How can an antibody grip a surface that mixes greasy side chains with charged ones? The site on this target, a STAS/SEC14 domain-containing protein from Actinomycetota, consists of a helix and neighbouring loops. Covering its nonpolar patches also strips water from nearby polar groups, which then need new partners.

Target sequence: MAVEVETVGPAQLEWDTGQRRGVLRFVEHGRGGRVEAERLVRRLQGWVGDSAVPYDFLVDCSEIVDVDASWRAIWGEHFRADRDHATLAWFNANPRIQLIVLMFIKGTGVTGQAFATEDEARDWLSGQRVPS

Starting antibody Fv: VH: EVQLQESGPSLVKPSQTLSLTCSVTGDFDENNVISWIRKFPGNKLEYMGYIYGDDDTYYHPSLKSRISITRDTSKNQHYLQLSSVTTEDTATYYCANLDFDYWGEGTLVTVSA VL: DIVLTQSPATLSVTPGDSVSLSCRASQSVKYVLHWYQQKSHESPRLLIKYTSYSESGIPSRFSGSGSGTDFTLSINSVETEDFGMYFCQQSQEWPLTFGGGTKLEIK

In silico complex, binder last:
């Protein structure tokens, strides 16, 4: 199955068309801002297509130094619109990132959770895909 | 811009409850996290805990049996209570935001018989 | 708890000198290490976050480096307003912890 990739600055977004899964990571420790968020959200929207079809989104927090207010607002708008069909998991989130994730989930209403490890996050996402 | 200011009594007797208020003004986002940090004599800093929203809290494990952090969003005030204090709780107490880029001025609390 | 050990405890310098302050962690904090300045009778001021990223408004003479367990705050050409306490702080694990501080003082 094809995996699409878009990299903007330190931020890299992968899309697995077969699994309908996005993966966001920073390929080096860095900061995310308006330019990165706008381009990555636009690309994700193109890959997701019909937002009524469920997808999930995995965030590797290992190299995230900071994300500014524009980044948070742009991603927040996207996931607030998709909150009924998107499921999010974060992993390797240190305490400060865990708080940012908590605020994001509550502010958008999206289904999501943070985990200590990638395996835990992926296992949880798989469990959320149980047919309904 | 966020401004933080601690207030409360400067002297507390052992075994009593220390009660402090953090007043928040300026461009306060009601979704912000407020943390409490204290600085002991000798410049040792200790992270005490946070509150987010009305009831999402974290407390340092060594303080968990004695600490309560609460909030009144209608007044933009956050409260620290530390029970059963001893002289070892003498410190300057600060409140700070999520990113620790805004701190209150600090308030010295002395615990003395 | 992750223990942060700062050295030296006191550093006496003349304005214009360049200095380095050390912070060593008892276990890896990767790069999630921050630096604060605190002058007498003031609250802490965030200087550097995530090892090397300066906060807005921080003079360029301050820079941070390191990774894992060994970190350095560098001040190129110390100015008179730089004297005070410097603390490192980690956000890699709960509880958040601070170093014991380095006092930068005039020689």
């Amino acid at each position: 199955m094809a995996v699409e990739v878009e990299t903007v600055g330190p931020a890299q977004l992968e899309w697995d068309t077969g699994q309908r899964r996005g993966v966001l990571r920073f390929v080096e420790h860095g900061r995310g801002g308006r330019v990165e968020a706008e381009r990555l959200v636009r690309r994700l929207q193109g890959w997701v297509g019909d937002s009524a079809v469920p997808y999930d989104f995995l965030v590797d927090c290992s190299e995230i130094v900071d994300v500014d207010a524009s980044w948070r607002a742009i991603w927040g708008e996207h996931f607030r619109a998709d909150r009924d069909h998107a499921t999010l998991a974060w992993f390797n989130a240190n305490p400060r990132i865990q708080l940012i994730v908590l605020m994001f989930i509550k502010g958008t209403g999206v289904t999501g959770q943070a985990f200590a490890t990638e395996d835990e996050a992926r296992d949880w996402l798989s469990g959320q895909r149980v047919p309904s | 811009e966020v401004q933080l200011q601690e207030s409360g009594p400067s002297l507390v007797k052992p075994s009593q409850t220390l009660s402090l208020t953090c007043s928040v003004t300026g461009d306060f986002d009601e979704n912000n996290v407020i943390s409490w940090i204290r600085k002991f004599p000798g410049n040792k800093l200790e992270y005490m805990g946070y509150i987010y929203g009305d009831d999402d809290t974290y407390y340092h494990p060594s303080l968990k049996s004695r600490i309560s952090i609460t909030r009144d969003t209608s007044k933009n005030q956050h409260y620290l209570q530390l029970s059963s204090v001893t002289t070892e709780d003498t410190a300057t107490y600060y409140c700070a935001n999520l990113d620790f880029d805004y701190w209150g001025e600090g308030t010295l609390v002395t615990v003395s018989a | 708890d992750i223990v942060l050990t700062q050295s030296p405890a006191t550093l006496s310098v003349t304005p214009g000198d360049s200095v380095s302050l050390s912070c060593r962690a008892s276990q890896s904090v990767k790069y999630v290490l921050h630096w604060y300045q605190q002058k007498s009778h003031e609250s802490p001021r965030l200087l550097i976050k995530y090892t090397s990223y300066s906060e807005s408004g921080i003079p360029s003479r301050f820079s941070g480096s390191g990774s894992g367990t060994d970190f350095t705050l560098s001040i190129n050409s110390v100015e008179t307003e730089d004297f005070g306490m410097y603390f490192c702080q980690q956000s890699q694990e709960w509880p958040l912890t601070f170093g014991g501080g380095t006092k930068l003082e005039i020689k």

Every structure and binding outcome here comes from computation, not experiment. Numbering is sequential along each chain. Binder residues are marked VH or VL, and unmarked residues belong to the target. Each candidate is built on the best design so far and compared with it, and edits are carried forward only where stated.

## Candidate 1

Q: What does VH N31D/VL Y50F do to the binder's predicted affinity?

A: Lowers it. The binder shifts to a different pose. In CDR-L2, VL Y50 packed on V65 and hydrogen-bonded to its backbone, whereas phenylalanine only grazes P95 and Q98. In CDR-H1, VH N31 brushed M103, but the aspartate lies near the like-charged D66. Either the lost bond or the repulsion could be responsible.

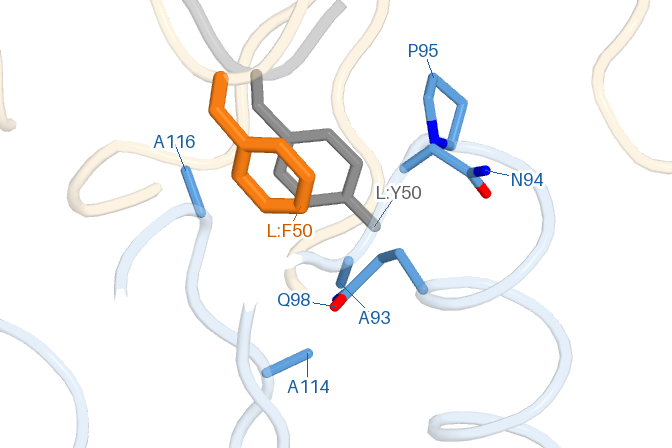
VL Y50F near P95 and Q98, with the old binder laid onto the new pose (old side chain gray, new one orange, target residues blue). Here and below, any dashes link polar atoms that lie close in one sampled model; the description keeps to bonds found in a majority of the models.

## Candidate 2

Q: What is the expected affinity change for the VL K30R variant?

A: None to speak of. The CDR-L1 lysine had no steady target contact. Arginine forms a salt bridge with E63 and a hydrogen bond to the S62 backbone, but these may merely replace bonds to water. The edit is not kept.

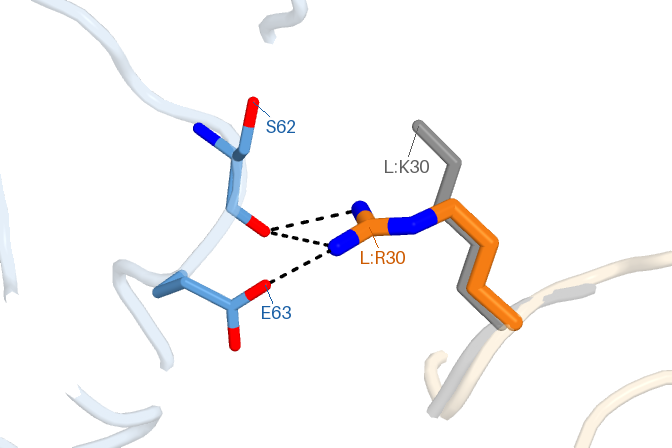
VL K30R beside S62 and E63.

## Candidate 3

Q: What is the predicted binding consequence of VL S91G?

A: Improvement. Serine and glycine at this CDR-L3 position both make only glancing contact with N94 and P95. The gain appears elsewhere, as VL Y31 now packs on V65. Removing the side chain may let the neighbouring loops settle against the target. VL S91G is carried forward.

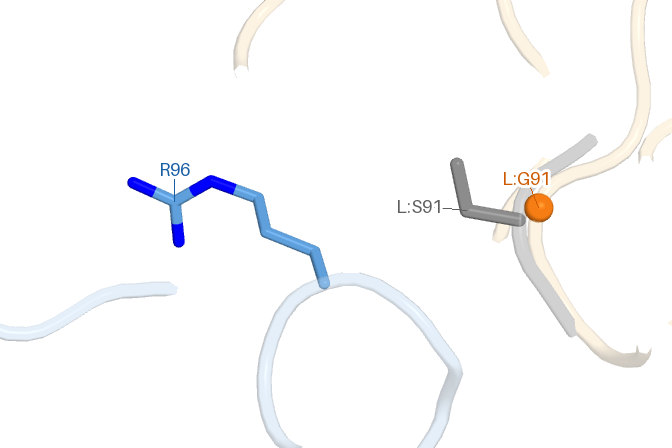
VL S91G with R96.

## Candidate 4

Q: How would binding shift if the binder took on VH Y50R/L98V?

A: It is predicted to weaken sharply. VH Y50 in CDR-H2 and VH L98 in CDR-H3 both packed on L99 of the helix. The variant has no reliable pose, so its contacts are unknown. Plausibly, a charge and a shorter side chain make poor cover for that leucine.

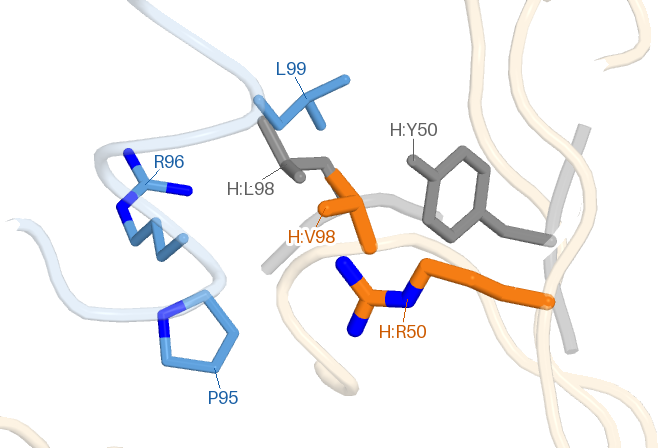
VH Y50R/L98V near P95, R96 and L99.

## Candidate 5

Q: Suppose VL Y31S/W94I were present. Would this be a poorer binder?

A: Yes, a much poorer one by prediction. VL Y31 packed on H29 and V65 and hydrogen-bonded to the I64 backbone, while serine hardly reaches the target. In CDR-L3, isoleucine preserves the packing of VL W94 on P95 but cannot supply its hydrogen bond to Q98. Two contact points shrink together, so their costs cannot be separated.

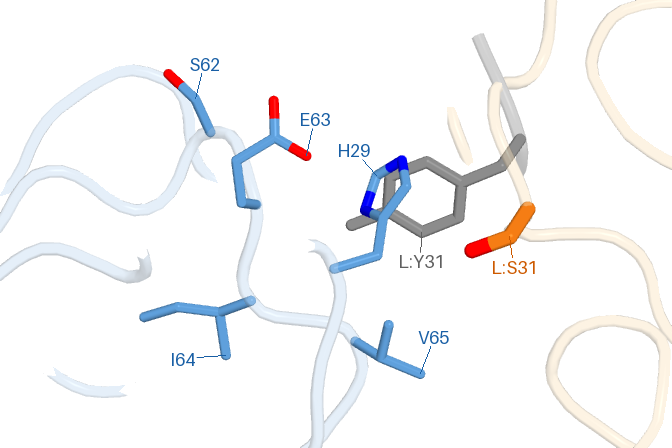
VL Y31S beside H29 and the stretch from S62 to V65.

## Candidate 6

Q: What does VL G91H do to the modelled affinity?

A: Lowers it. Histidine skims N94 and P95, as glycine did, and also R96. VL Y50 gains a hydrogen bond to R96, but VL Y31 loses both its V65 packing and its bond to the I64 backbone. Bulk here seems to displace neighbours, consistent with glycine outdoing serine.

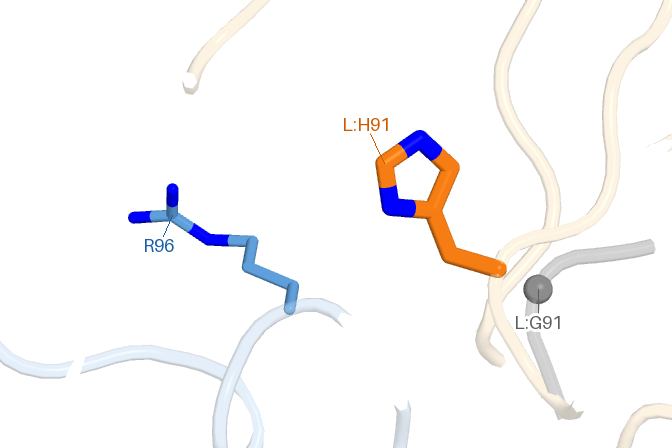
VL G91H with R96.

## Candidate 7

Q: What is the expected affinity change for the VL Y31W/Y50F variant?

A: A large decrease. The pose changes, and tryptophan holds none of the contacts VL Y31 made with H29, I64 and V65. VL F50 leaves V65 for A93, N94 and A116. Candidate 1 also changed pose with VL Y50F, hinting that this hydroxyl helps position the binder, though neither candidate isolates it.

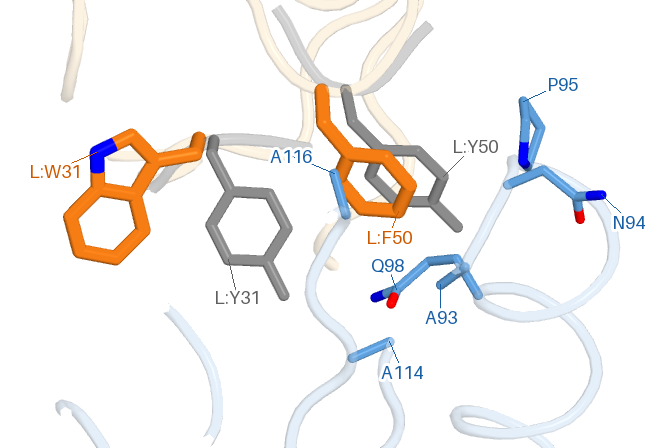
VL Y31W/Y50F near A93, N94 and A116, with the old binder laid onto the new pose.

## Candidate 8

Q: What is the predicted binding consequence of VL Y31K/S52D?

A: Improvement. Lysine keeps the tyrosine's packing on H29 but gives up I64 and V65. In CDR-L2, VL S52 had no steady contact, and aspartate only brushes H29. The gains lie nearby: VL V32 packs on N94, while VL Y50 packs on H29 and hydrogen-bonds to it through its own backbone. The light chain may fit better around H29, but neither edit can take the credit alone. Both are carried forward, joining VL S91G.

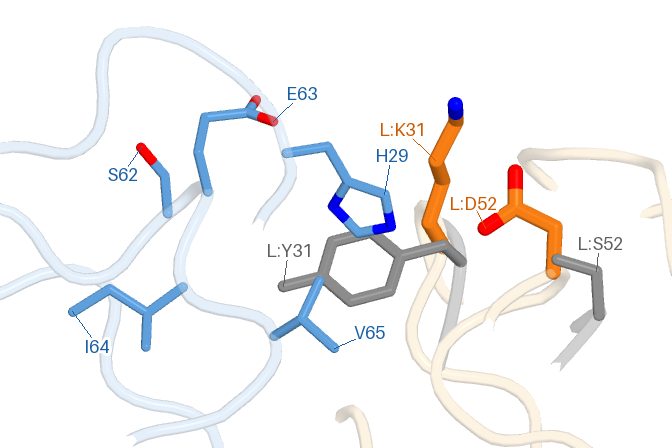
VL Y31K/S52D around H29, I64 and V65.

## Candidate 9

Q: How would binding shift if the binder took on VH D99W?

A: It would likely weaken, according to the prediction. This CDR-H3 aspartate formed a salt bridge with R96. Tryptophan packs on R96 and I100 instead, and the added surface apparently does not make up for the lost charge pairing.

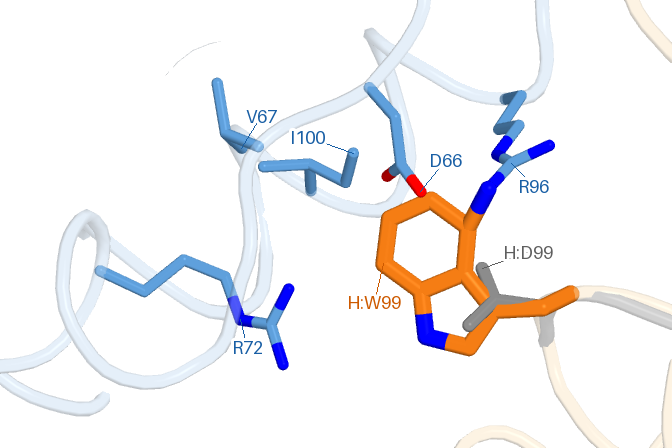
VH D99W among D66, R96 and I100.

## Candidate 10

Q: Suppose VH Y50R/D99Y were present. Would this be a poorer binder?

A: Yes, it is modelled as far poorer. The edits replace the ring that packed on L99 and the acid that paired with R96, and no dependable pose emerges. VH Y50R also featured when candidate 4 lost its pose, making it a suspect, but it has a companion edit each time.

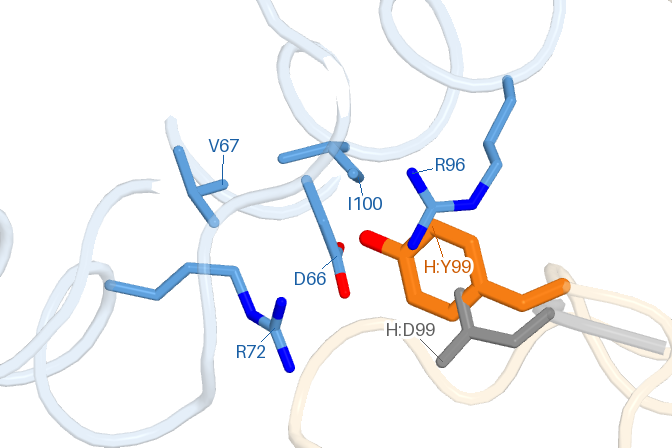
VH D99Y near R96 and I100, with the variant laid onto the earlier design's pose.

## Candidate 11

Q: What does VH D56N/VL Y50F do to the computed affinity?

A: Lowers it. In CDR-H2, VH D56 packed on L102 and formed a salt bridge with K106; neutral asparagine loses the bridge and just grazes L102. VL F50 packs on V65 and D66 but lets go of H29. VL V32 also leaves N94, and VL Y53 loses its hydrogen bond to the H29 backbone. Losses on both chains may contribute.

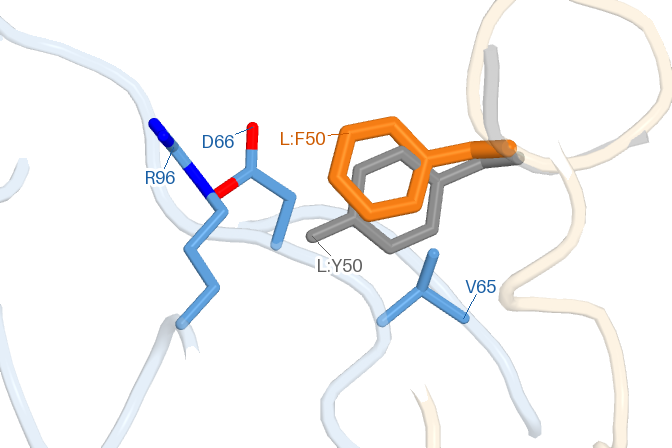
VL Y50F near V65, D66 and R96, with the old binder laid onto the new pose.

## Candidate 12

Q: What is the expected affinity change for the VH N31G/VL L96N variant?

A: A large decrease. Glycine gives up only a light touch on M103. In CDR-L3, VL L96 packed on P95, which the polar asparagine scarcely contacts. VH D99 ends up near the like-charged D66, although VH L98 gains packing on M103 and VL Y50 bonds to the V65 backbone. Uncovering the proline is a plausible cause, but glycine could also unsettle CDR-H1.

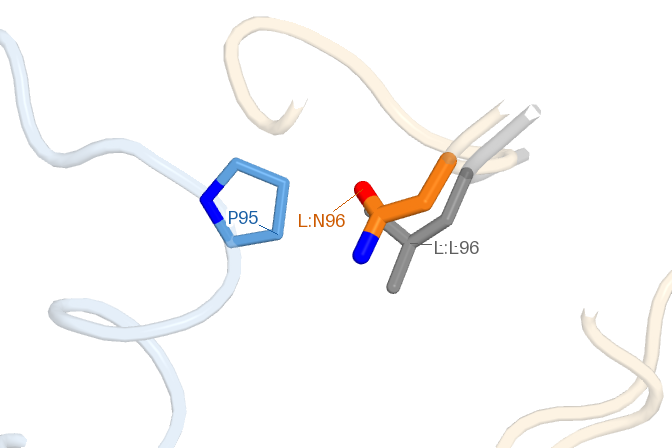
VL L96N beside P95.

## Candidate 13

Q: What is the predicted binding consequence of VL Y50V?

A: Decline. Valine still packs on V65 but loses the packing and hydrogen bond with H29. VL Y53 loses its H29 bond and V65 packing, and VL V32 leaves N94, with VL K30 gaining a bond to the S62 backbone. This single edit suggests that the tyrosine supports its neighbours' contacts as well as its own.

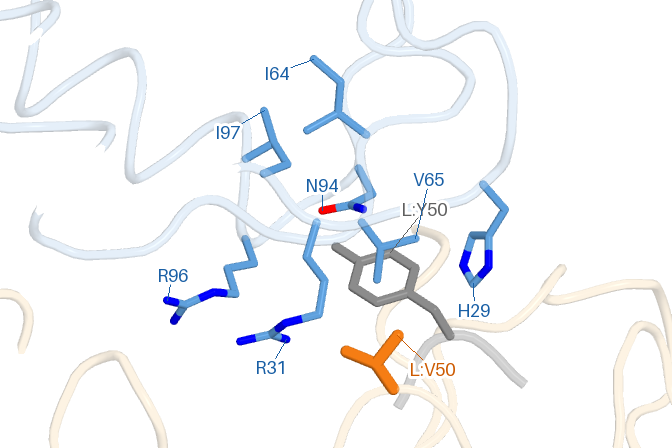
VL Y50V among H29, V65 and N94.

## Candidate 14

Q: How would binding shift if the binder took on VL W94V?

A: It is expected to weaken. Tryptophan covered P95 and L99 and hydrogen-bonded to Q98, while valine retains only P95. VH L98 gains packing on I100 and VL K49 on V65, but VH D99 nears D66 and VL Y53 loses its H29 bond. Like isoleucine earlier, valine lacks the indole's breadth and hydrogen-bond donor, which probably explains the drop.

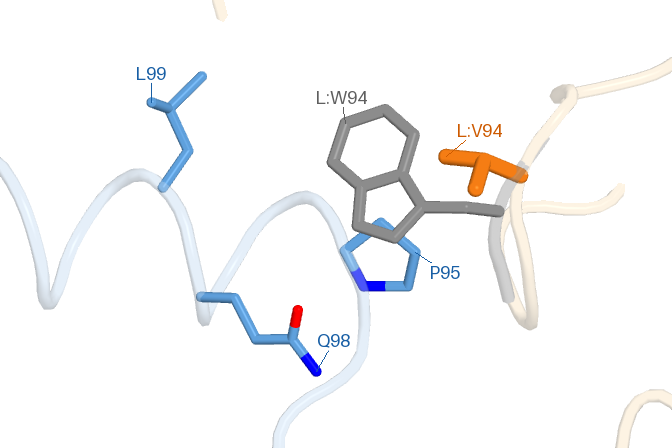
VL W94V beside P95, Q98 and L99.

## Candidate 15

Q: Suppose VH D99N/VL Y53L were present. Would this be a poorer binder?

A: Yes, the prediction says so. Asparagine reduces the R96 salt bridge to a hydrogen bond. In CDR-L2, VL Y53 packed on H29, R31 and V65 and bonded to the H29 backbone, whereas leucine keeps only V65. VL Y50 gains a bond to the V65 backbone, but VL V32 leaves N94. Either edit could account for the result.

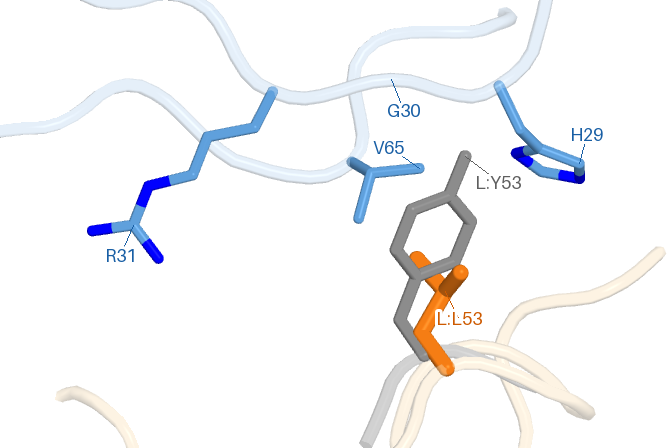
VL Y53L near H29, R31 and V65.

## Candidate 16

Q: What does VH Y50W/VL Y53D do to the predicted affinity?

A: Lowers it. Tryptophan keeps the packing on L99 and adds L102. Aspartate forms a salt bridge with R31 but surrenders the tyrosine's packing and its bond to H29. VL K30 and VL Y50 pick up loop contacts, while VL K31 leaves H29 and VL V32 leaves N94. The lost ring is a plausible cause, though the tryptophan's own effect is unknown.

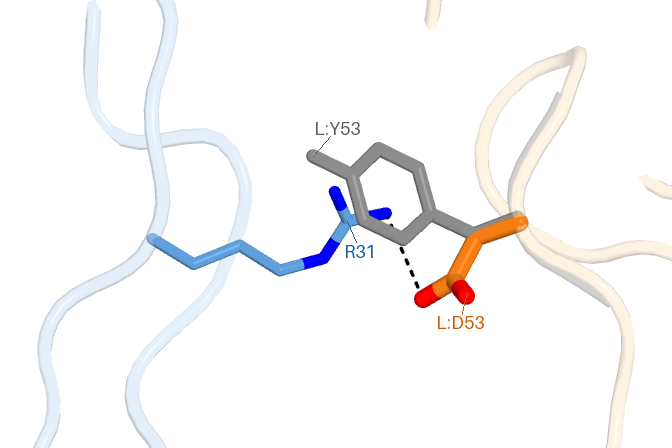
VL Y53D beside R31, with the old binder laid onto the new pose.

## The resulting design

The overall best is candidate 8, carrying VL Y31K/S52D/S91G. It is predicted to bind far better than the starting design, with moderate confidence in the modelled interface.

Final sequence: VH: EVQLQESGPSLVKPSQTLSLTCSVTGDFDENNVISWIRKFPGNKLEYMGYIYGDDDTYYHPSLKSRISITRDTSKNQHYLQLSSVTTEDTATYYCANLDFDYWGEGTLVTVSA VL: DIVLTQSPATLSVTPGDSVSLSCRASQSVKKVLHWYQQKSHESPRLLIKYTDYSESGIPSRFSGSGSGTDFTLSINSVETEDFGMYFCQQGQEWPLTFGGGTKLEIK

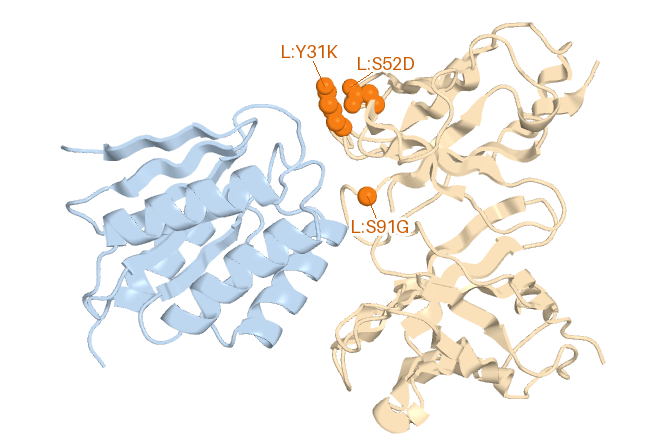
The whole final complex, with the target pale blue, the binder pale orange and side chains that differ from the start as orange spheres.

## What this target wants

On the helix, the predictions favor nonpolar cover flanked by acids. VH Y50 and VH L98 cover L99, VL L96 covers P95, and VL W94 spans both while bonding to Q98. VH Y52, never edited, packs on L102, M103 and K106. VH D99 pairs with R96, and VH D56 with K106. Single edits support the tryptophan at VL 94 and the acid at VH 99; evidence for the other edited positions comes from paired changes.

On the loops, the predictions favor tyrosines at VL 50 and VL 53, which pack around H29 and V65 while making hydrogen bonds. They also favor glycine at VL 91, and lysine at VL 31 together with aspartate at VL 52.

They disfavor bulk at VL 91, smaller replacements for the contacting aromatics and loss of either helix salt bridge. Arginine at VH 50 and a polar residue at VL 96 look risky, though neither is tested alone. A new salt bridge to the loops, whether at E63 or R31, does not come with a predicted gain in either candidate that forms one.